Q: The starting design is an antibody Fv: VH: EVQLVESGGGLVQPGGSLRLSCAASGFSFRYFYMNWVRQAPGKGLEWVGEIFSKSDNYTTHYAESVKGRFTISRDDSKNSLYLQMNSLKTEDTAVYYCARIPLPTVDPDDPEDLIMPWGQGTTVTVSS VL: DIVMTQTPLSLSVTPGQPASISCKSSQSRNAYIANLFLNWVLQKPGQSPQRLIYEASNRDSGVPDRFSGSGSGTDFTLKISRVEAEDVGVYYCMQHSLTMTFGQGTKLEIK

Its target is Arabidopsis cyclin-dependent kinases regulatory subunit 2: MGQIQYSDKYFDDTFEYRHVVLPPEVAKLLPKNRILSESEWRAIGVQQSRGWVHYAIHRPEPHIMLFRRPLNYQQEHQAQIAK

Predicted starting complex, target first:
Amino acid sequence: MGQIQYSDKYFDDTFEYRHVVLPPEVAKLLPKNRILSESEWRAIGVQQSRGWVHYAIHRPEPHIMLFRRPLNYQQEHQAQIAK
Amino acid sequence: EVQLVESGGGLVQPGGSLRLSCAASGFSFRYFYMNWVRQAPGKGLEWVGEIFSKSDNYTTHYAESVKGRFTISRDDSKNSLYLQMNSLKTEDTAVYYCARIPLPTVDPDDPEDLIMPWGQGTTVTVSS
Amino acid sequence: DIVMTQTPLSLSVTPGQPASISCKSSQSRNAYIANLFLNWVLQKPGQSPQRLIYEASNRDSGVPDRFSGSGSGTDFTLKISRVEAEDVGVYYCMQHSLTMTFGQGTKLEIK
């Protein structure tokens, strides 16, 4: 059984990004042409921390899922710990 | 330190209502799915229901035994989880716990996501 | 929908002897996914529940190595290699994917 592969993070001014490469047996579970909710992508075995959003479909290679989360996620975490 | 503190339990007559609260601290509450779990005297743990995070539109699910009578809500600005219990029955007598669902993760920066904290519980007694 | 069935429901064990608890899930699904969400929880007398094992086989922080989890798919096992007096309580298998479903619990007592 192939493993789910997680890219290194990359960034713009607003978000950090990651793509997740699904092996064929997991990719079969992926709904066609549809953004998955957090509960849906966790249910197929994608293991990511809080705040990641499946934001786009990579149509040339739909088994590659595109994720992003706000750059301020670390600041929010620190604020909650401090409270 | 991650903490969950339940409150609002008490003695209630059958057919009555009660609202439980759970105050969360030490973690980014808004990102986590939350659950209510109960334990009747001398019995095992029973899942009551769940509420998802904003990423899943705060969708809720309930055990069949409480569906239609109990409502879970949350207020992410107050780091609080709620359980509204209506039409209470004697079989609803239990200690009620709020529980955070751990998030499986490959991110080494976020080991706290794997922690599964529980509150100390609040007791609800339904009797005449 | 998911039912978690534990056996036995009660154990009485001489200190220092091993114990084994079985958990069977009614849901047939991909073994990787099933294992990802399978946990073992201990509730000691008078205490709130605490998790011992996550992802079927990983011990939580502070859990002694005499506890081990194994299994795959629908069949899971918790083993205690040497039972100690502090291990008394009720052990639950639990899955937490979209719902939080518990087995019936296994009460462990010292003989």
């Amino acid at each position: 059984m192939g493993q789910i592969q997680y890219s290194d993070k990359y960034f713009d001014d607003t978000f950090e990004y990651r793509h997740v490469v699904l092996p064929p047996e997991v990719a079969k579970l992926l709904p066609k042409n549809r953004i998955l909710s957090e509960s849906e992508w966790r249910a197929i075995g994608v293991q990511q921390s809080r705040g990641w959003v499946h934001y786009a479909i990579h149509r040339p290679e739909p088994h590659i899922m595109l994720f992003r989360r706000p750059l301020n996620y670390q600041q929010e975490h620190q604020a909650q710990i401090a409270k | 330190e991650v903490q969950l503190v339940e409150s609002g339990g008490g003695l209630v007559q059958p057919g009555g209502s009660l609202r439980l609260s759970c105050a969360a601290s030490g973690f980014s509450f808004r990102y986590f799915y939350m659950n209510w779990v109960r334990q009747a005297p001398g019995k095992g743990l029973e899942w009551v229901g769940e509420i998802f995070s904003k990423s899943d539109n705060y969708t809720t699910h309930y055990a069949e035994s409480v569906k239609g009578r109990f409502t879970i809500s949350r207020d992410d600005s107050k780091n609080s989880l709620y359980l509204q219990m209506n039409s209470l029955k004697t079989e609803d007598t239990a200690v009620y716990y709020c529980a955070r669902i751990p998030l499986p993760t490959v991110d080494p920066d976020d080991p706290e996501d794997l922690i599964m904290p529980w509150g100390q519980g609040t007791t609800v007694t339904v009797s005449s | 929908d998911i039912v978690m069935t534990q056996t036995p429901l009660s154990l009485s064990v001489t200190p220092g002897q091993p114990a084994s608890i079985s958990c069977k899930s009614s849901q047939s699904r991909n073994a990787y996914i099933a294992n990802l969400f399978l946990n073992w929880v201990l509730q000691k007398p008078g205490q709130s529940p605490q998790r011992l094992i996550y992802e079927a086989s990983n011990r939580d922080s502070g859990v002694p190595d005499r506890f081990s989890g194994s299994g795959s798919g629908t069949d899971f096992t918790l083993k205690i290699s040497r039972v100690e007096a502090e291990d008394v309580g009720v052990y639950y298998c639990m899955q937490h994917s979209l719902t939080m479903t518990f087995g019936q619990g296994t009460k462990l007592e010292i003989k």

How does it sit?

A: CDR-H3 lies along target Q47 to R50, CDR-H2 meets S37 to S39, CDR-H1 reaches E76, and CDR-L1 covers I44 and G45. H: and L: mark the binder's heavy and light chains, numbered sequentially; unprefixed residues are the target's. All structures and outcomes here are computed, not measured.

Q: Trial 1 makes F to Y at position H:52, L to F at H:103 and Y to F at L:32. The originals touch S39, R42/R50 and G45/Q47, respectively. Does this hurt binding?

A: Yes, predicted binding suffers. H:Y52 keeps S39, but H:F103 touches only R42, and L:F32 moves to M1, losing a hydrogen bond to Q47. No single edit can be blamed.

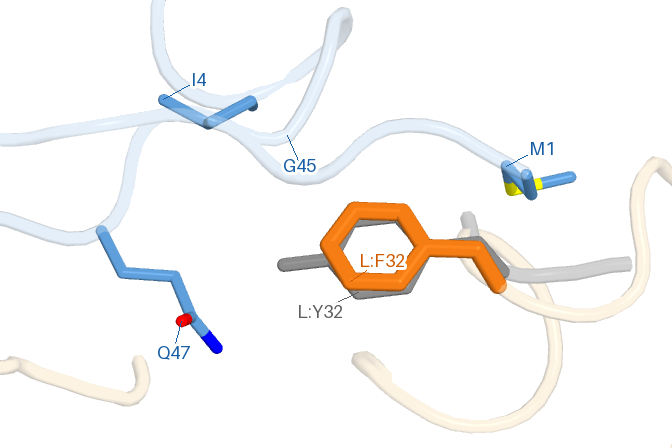
Y to F at L:32 near M1, I4, G45 and Q47, with the old side chain gray, the new orange and target residues blue. Only one of the repeated predictions is pictured each time, with dashes for its possible hydrogen bonds; the description keeps to bonds found in a majority of the models.

Q: Trial 2 makes Y to W at H:33, L to F at H:103 and E to D at H:112, which touch E38/S39, R42/R50 and H77. Is binding less or more avid?

A: About equally avid, as modelled. H:W33 adds R42 but loses a bond to S39's backbone, H:F103 loses R50, and H:D112 hydrogen-bonds to H77. These changes may cancel.

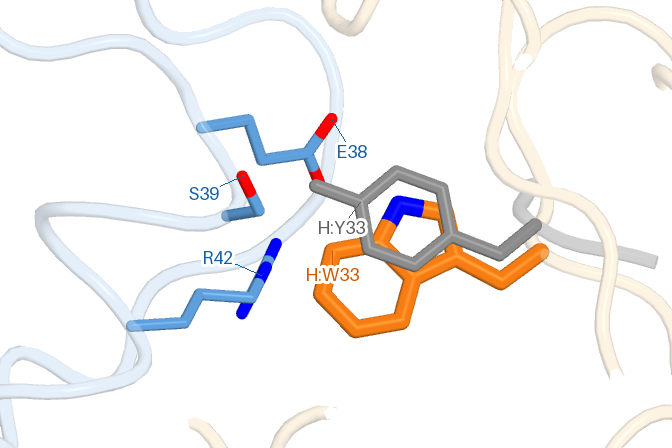
Y to W at H:33, with E38, S39 and R42.

Q: Trial 3 makes Y to F at both H:33 and L:32, whose tyrosines hydrogen-bond to S39 and Q47, plus L to F at H:103, beside R42/R50. An upgrade?

A: Yes, a predicted upgrade, and the new parent. H:F33 rests against E38/S39, L:F32 against I4/G45, and H:F103 against both arginines. Aromatic rings can stack on arginine, which may help, though the H:103 edit brings no gain in its earlier combinations.

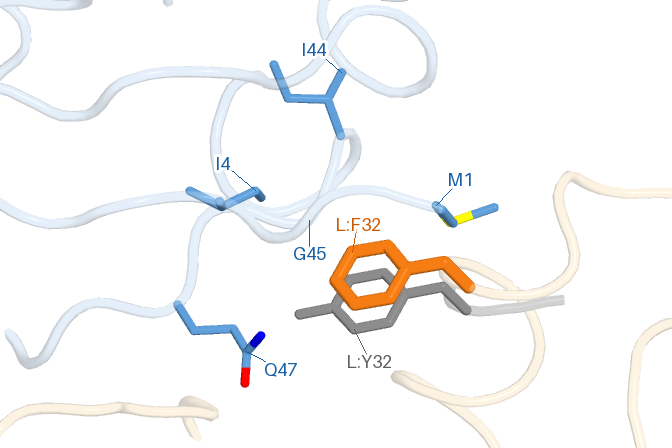
Y to F at L:32, with I4, G45 and Q47.

Q: Trial 4 makes D to E at H:56, which hydrogen-bonds along S37 to S39; N to S at L:30, grazing M1/E25; and S to L at L:97, without stable contact. Is it worse than the parent?

A: Yes, far worse in the prediction. L:L97 reaches A43, L:S30 sits free, and H:E56 loses S37. Glutamate may be too long for this snug site.

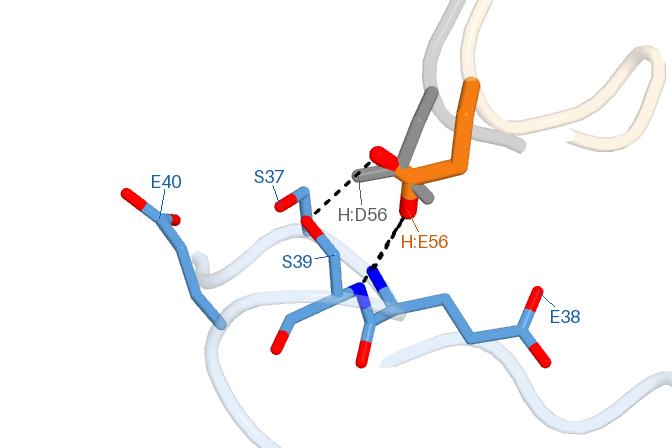
D to E at H:56, with S37 to E40.

Q: Trial 5 makes P to E at H:108, clear of the target; N to L at L:30, grazing M1/E25; and F to Y at L:32, against I4/G45. Does the interaction weaken?

A: No, the modelled interaction is essentially unaffected. H:E108 stays free, L:L30 meets target L29, and L:Y32 moves toward E25/V26, apparently trading one patch for an equivalent one.

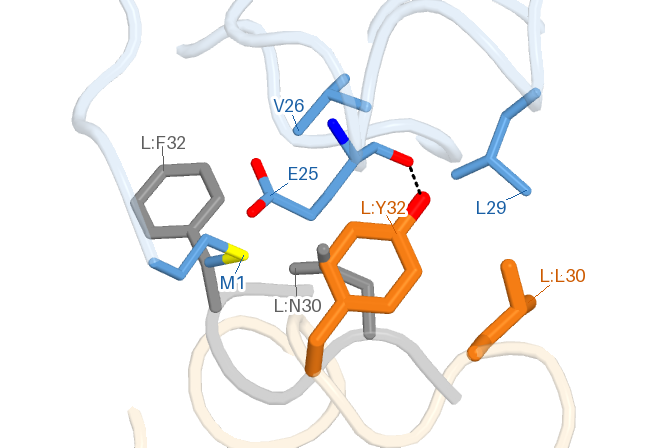
F to Y at L:32 and N to L at L:30, with M1, E25, V26 and L29, the parent overlaid on the new pose.

Q: Trial 6 makes S to R at H:53, grazing E38; F to H at H:103, against R42/R50; and D to T at H:107, salt-bridged to R18. True or false: this favors binding.

A: False; it is predicted to disfavor binding strongly. The binder docks differently, with H:H103 at K28, H:T107 at K32 and H:R53 unengaged. Losing the arginine contacts plausibly unseats CDR-H3.

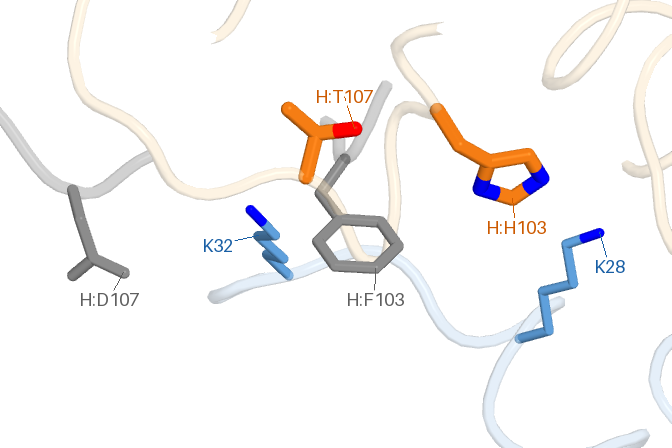
D to T at H:107 and F to H at H:103, with K28 and K32, the parent overlaid on the new pose.

Q: Trial 7 makes N to S at L:30, I to F at L:33 and L to R at L:36, which lie by M1/E25, I44 and G45/Q47. Does this hurt?

A: Yes, it hurts predicted binding. L:S30 is free and L:F33 touches more surface, but L:R36 loses Q47, and H:D110's salt bridge to R50 breaks. A bulkier CDR-L1 may disturb CDR-H3.

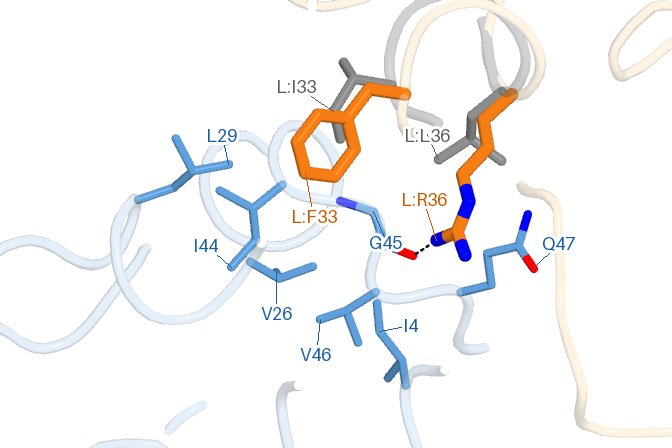
I to F at L:33 and L to R at L:36, with V26, L29, I44, G45 and Q47.

Q: Trial 8 makes D to H at H:109, salt-bridged to K9; I to F at L:33, against I44; and E to L at L:55, grazing Q47. Less or more avid?

A: Less avid, by prediction. H:H109 hydrogen-bonds to K9, R69 and Q74, L:F33 moves to A43, and L:L55 remains marginal. The new bonds may not repay the lost charge pairing.

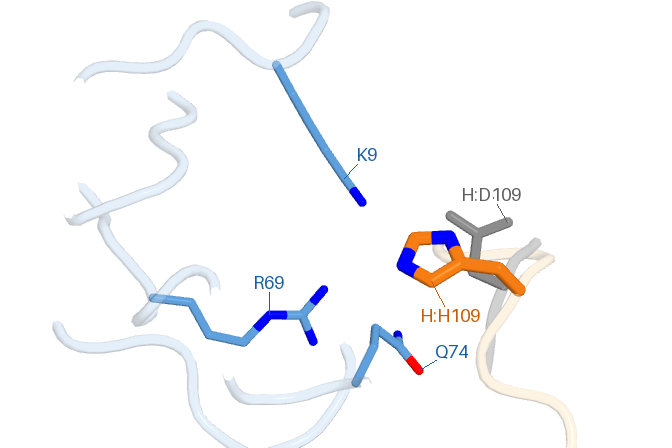
D to H at H:109, with K9, R69 and Q74.

Q: Trial 9 makes R to L at H:30, salt-bridged to E76; F to Q at H:103, against R42/R50; and V to S at H:106, holding Y6 and Q47's backbone. An upgrade?

A: No, a predicted downgrade. H:L30 meets Q80, H:Q103 keeps only R50, and H:S106 lets go. Lost charge pairing and lost packing could both contribute.

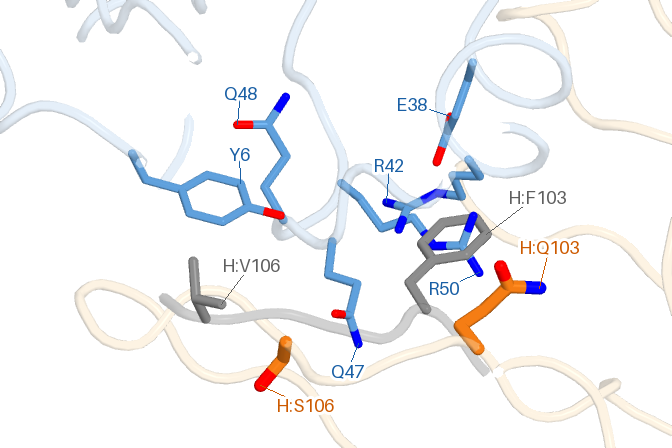
F to Q at H:103 and V to S at H:106, with Y6, R42, Q47 and R50.

Q: Trial 10 makes S to H at H:55, hydrogen-bonded to E38; F to Q at H:103, against R42/R50; and F to L at L:32, against I4/G45. Is it worse?

A: Yes, computed binding is far worse. H:H55 leaves E38 for V53, and L:L32 shifts to M1/E25/V26. H:Q103 retains both arginines, but H:D110 loses its R50 bridge, so disrupted polar contacts may be responsible.

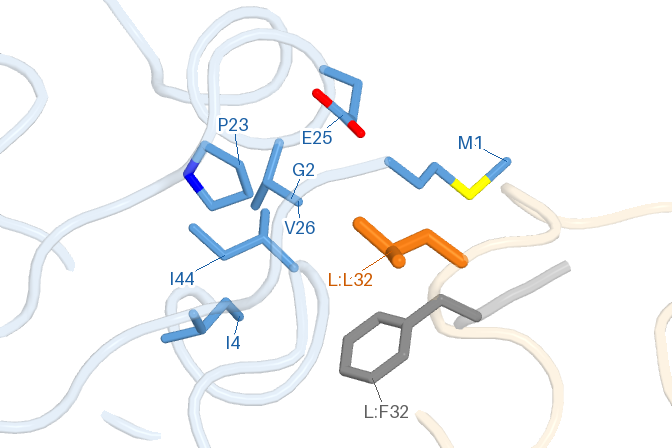
F to L at L:32, with M1, I4, E25 and V26.

Q: Trial 11 makes S to N at H:28 and E to D at H:112, both skimming the helix around H77. Does the interaction weaken?

A: No, it is predicted to stay about level. H:N28 settles against E76/H77/Q80 and H:D112 pairs with R50, perhaps offset by H:D107 losing a bond to S49.

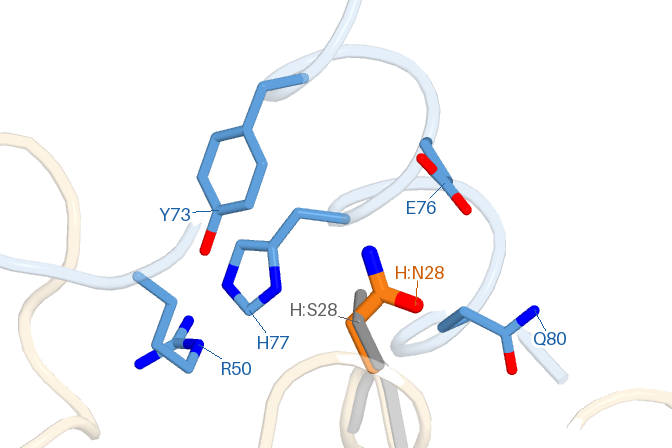
S to N at H:28, with E76, H77 and Q80.

Q: Trial 12 makes F to Y at H:52 and L:37, against S39 and A43 respectively, plus P to E at H:111 and L to R at H:114, both unengaged. True or false: this favors binding.

A: True, as predicted, and it becomes the parent. H:Y52 keeps S39, while H:E111 and H:R114 stay free. L:Y37 hydrogen-bonds to R42's backbone, so its added hydroxyl may contribute, though no variant isolates it.

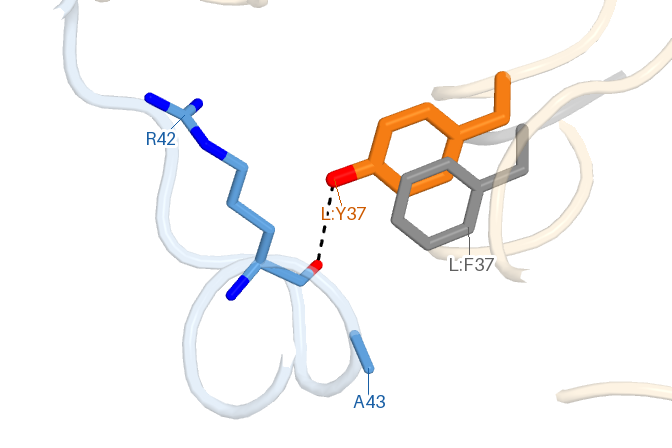
F to Y at L:37, with R42 and A43.

Q: Trial 13 makes D to E at H:56, bonded along S37 to S39; P to E at the unengaged H:108; and F to Y at L:32, against G45. Does this hurt?

A: Yes, predicted binding falls sharply. H:E56 keeps its bonds, H:E108 is free and L:Y32 gains Q47, but the pose shifts and CDR-H1 loses bonds to E76. Both H:E56 variants fare badly, suggesting its extra length displaces neighbors.

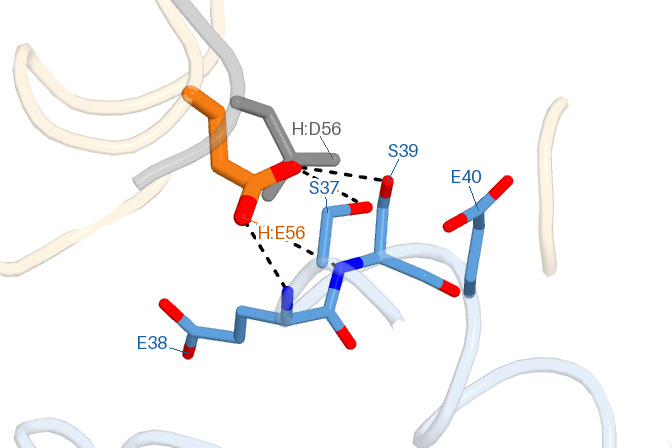
D to E at H:56, with S37 to E40.

Q: Trial 14 makes P to E at H:108 and H to S at L:96, neither in lasting contact. Less or more avid?

A: Slightly more avid in the model, making it the parent. Neither new residue engages the target, but H:T105 and H:D107 gain bonds to S49, suggesting an indirect effect on loop shape.

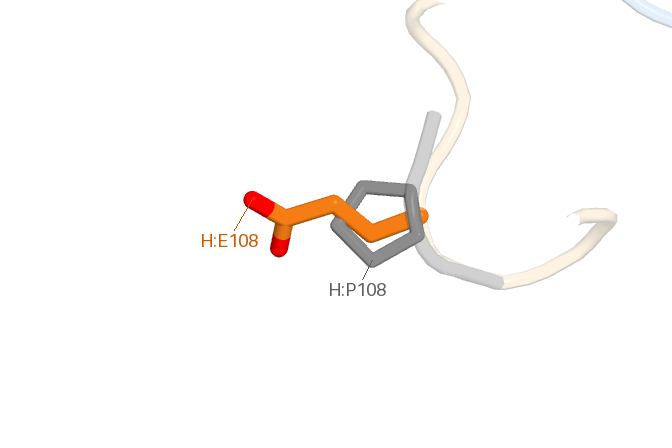
P to E at H:108, with no target residue close enough to draw.

Q: Trial 15 makes L to K at L:98, grazing A43, and T to G at the unengaged L:99. An upgrade?

A: No, more of a predicted sidegrade. Neither replacement holds the target, so this part of CDR-L3 seems peripheral.

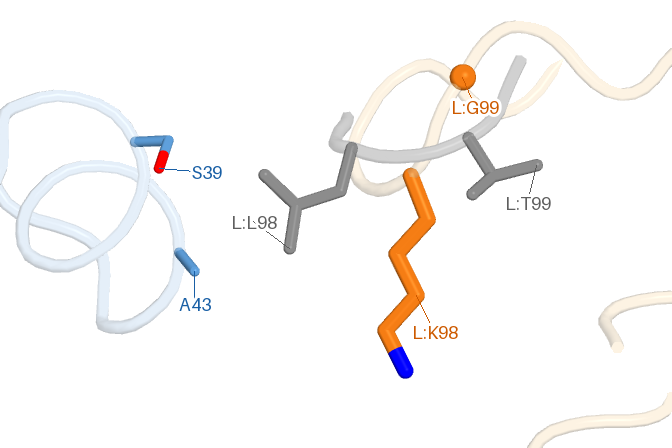
L to K at L:98 and T to G at L:99, with S39 and A43.

Q: Trial 16 makes Y to N at H:31, D to S at H:107, L to H at L:36 and Y to D at L:37. These contact R50/G51/E76, R18/S49/W52, G45/Q47 and R42. Is it worse?

A: Yes, far worse by prediction. No reliable binding arrangement emerges, so the new contacts are unknown. Probably too many anchors disappear together.

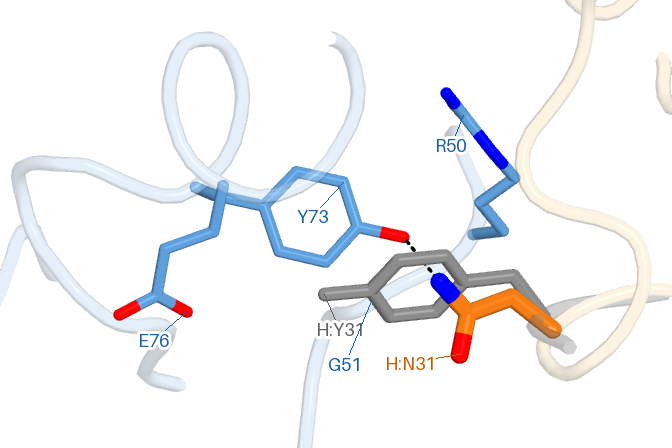
Y to N at H:31, with R50, G51, Y73 and E76.

Q: Which design is best overall?

A: The one combining trials 3, 12 and 14, predicted to bind far better than the start, with a confidently modelled interface: VH: EVQLVESGGGLVQPGGSLRLSCAASGFSFRYFFMNWVRQAPGKGLEWVGEIYSKSDNYTTHYAESVKGRFTISRDDSKNSLYLQMNSLKTEDTAVYYCARIPFPTVDEDDEEDRIMPWGQGTTVTVSS VL: DIVMTQTPLSLSVTPGQPASISCKSSQSRNAFIANLYLNWVLQKPGQSPQRLIYEASNRDSGVPDRFSGSGSGTDFTLKISRVEAEDVGVYYCMQSSLTMTFGQGTKLEIK

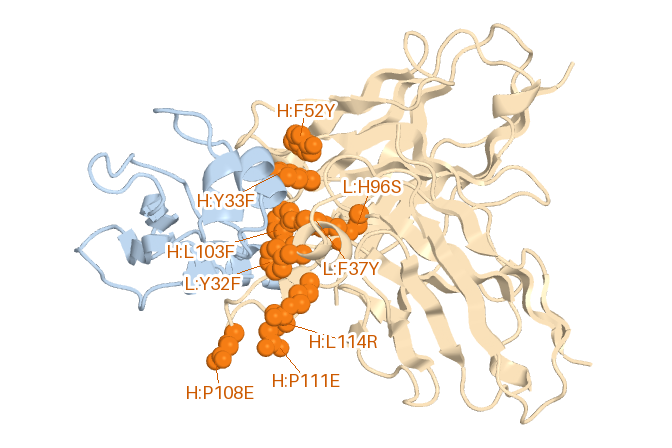
The final complex, target pale blue and binder pale orange, with changed side chains as orange spheres.

Q: What does this target want from a binder?

A: The predictions favor an acidic CDR-H3, with H:D107 pairing with R18 and H:D110, H:E112 and H:D113 around R50. They favor aromatic rings at H:31, H:33 and H:103 against R50, E38/S39 and R42, and hydrophobic side chains at H:106, L:32, L:33 and L:36 over I4, Y6 and I44 to Q47. Short polar H:S55 and H:D56 suit S37 to S39, H:R30 complements E76, and L:Y37 bonds to R42's backbone.

They disfavor combinations that lengthen H:55 or H:56, make H:103 polar, remove H:107's charge, or enlarge L:33 or L:36. Because the edits come in groups, each preference is an inference, and extra contacts alone do not ensure better predicted binding.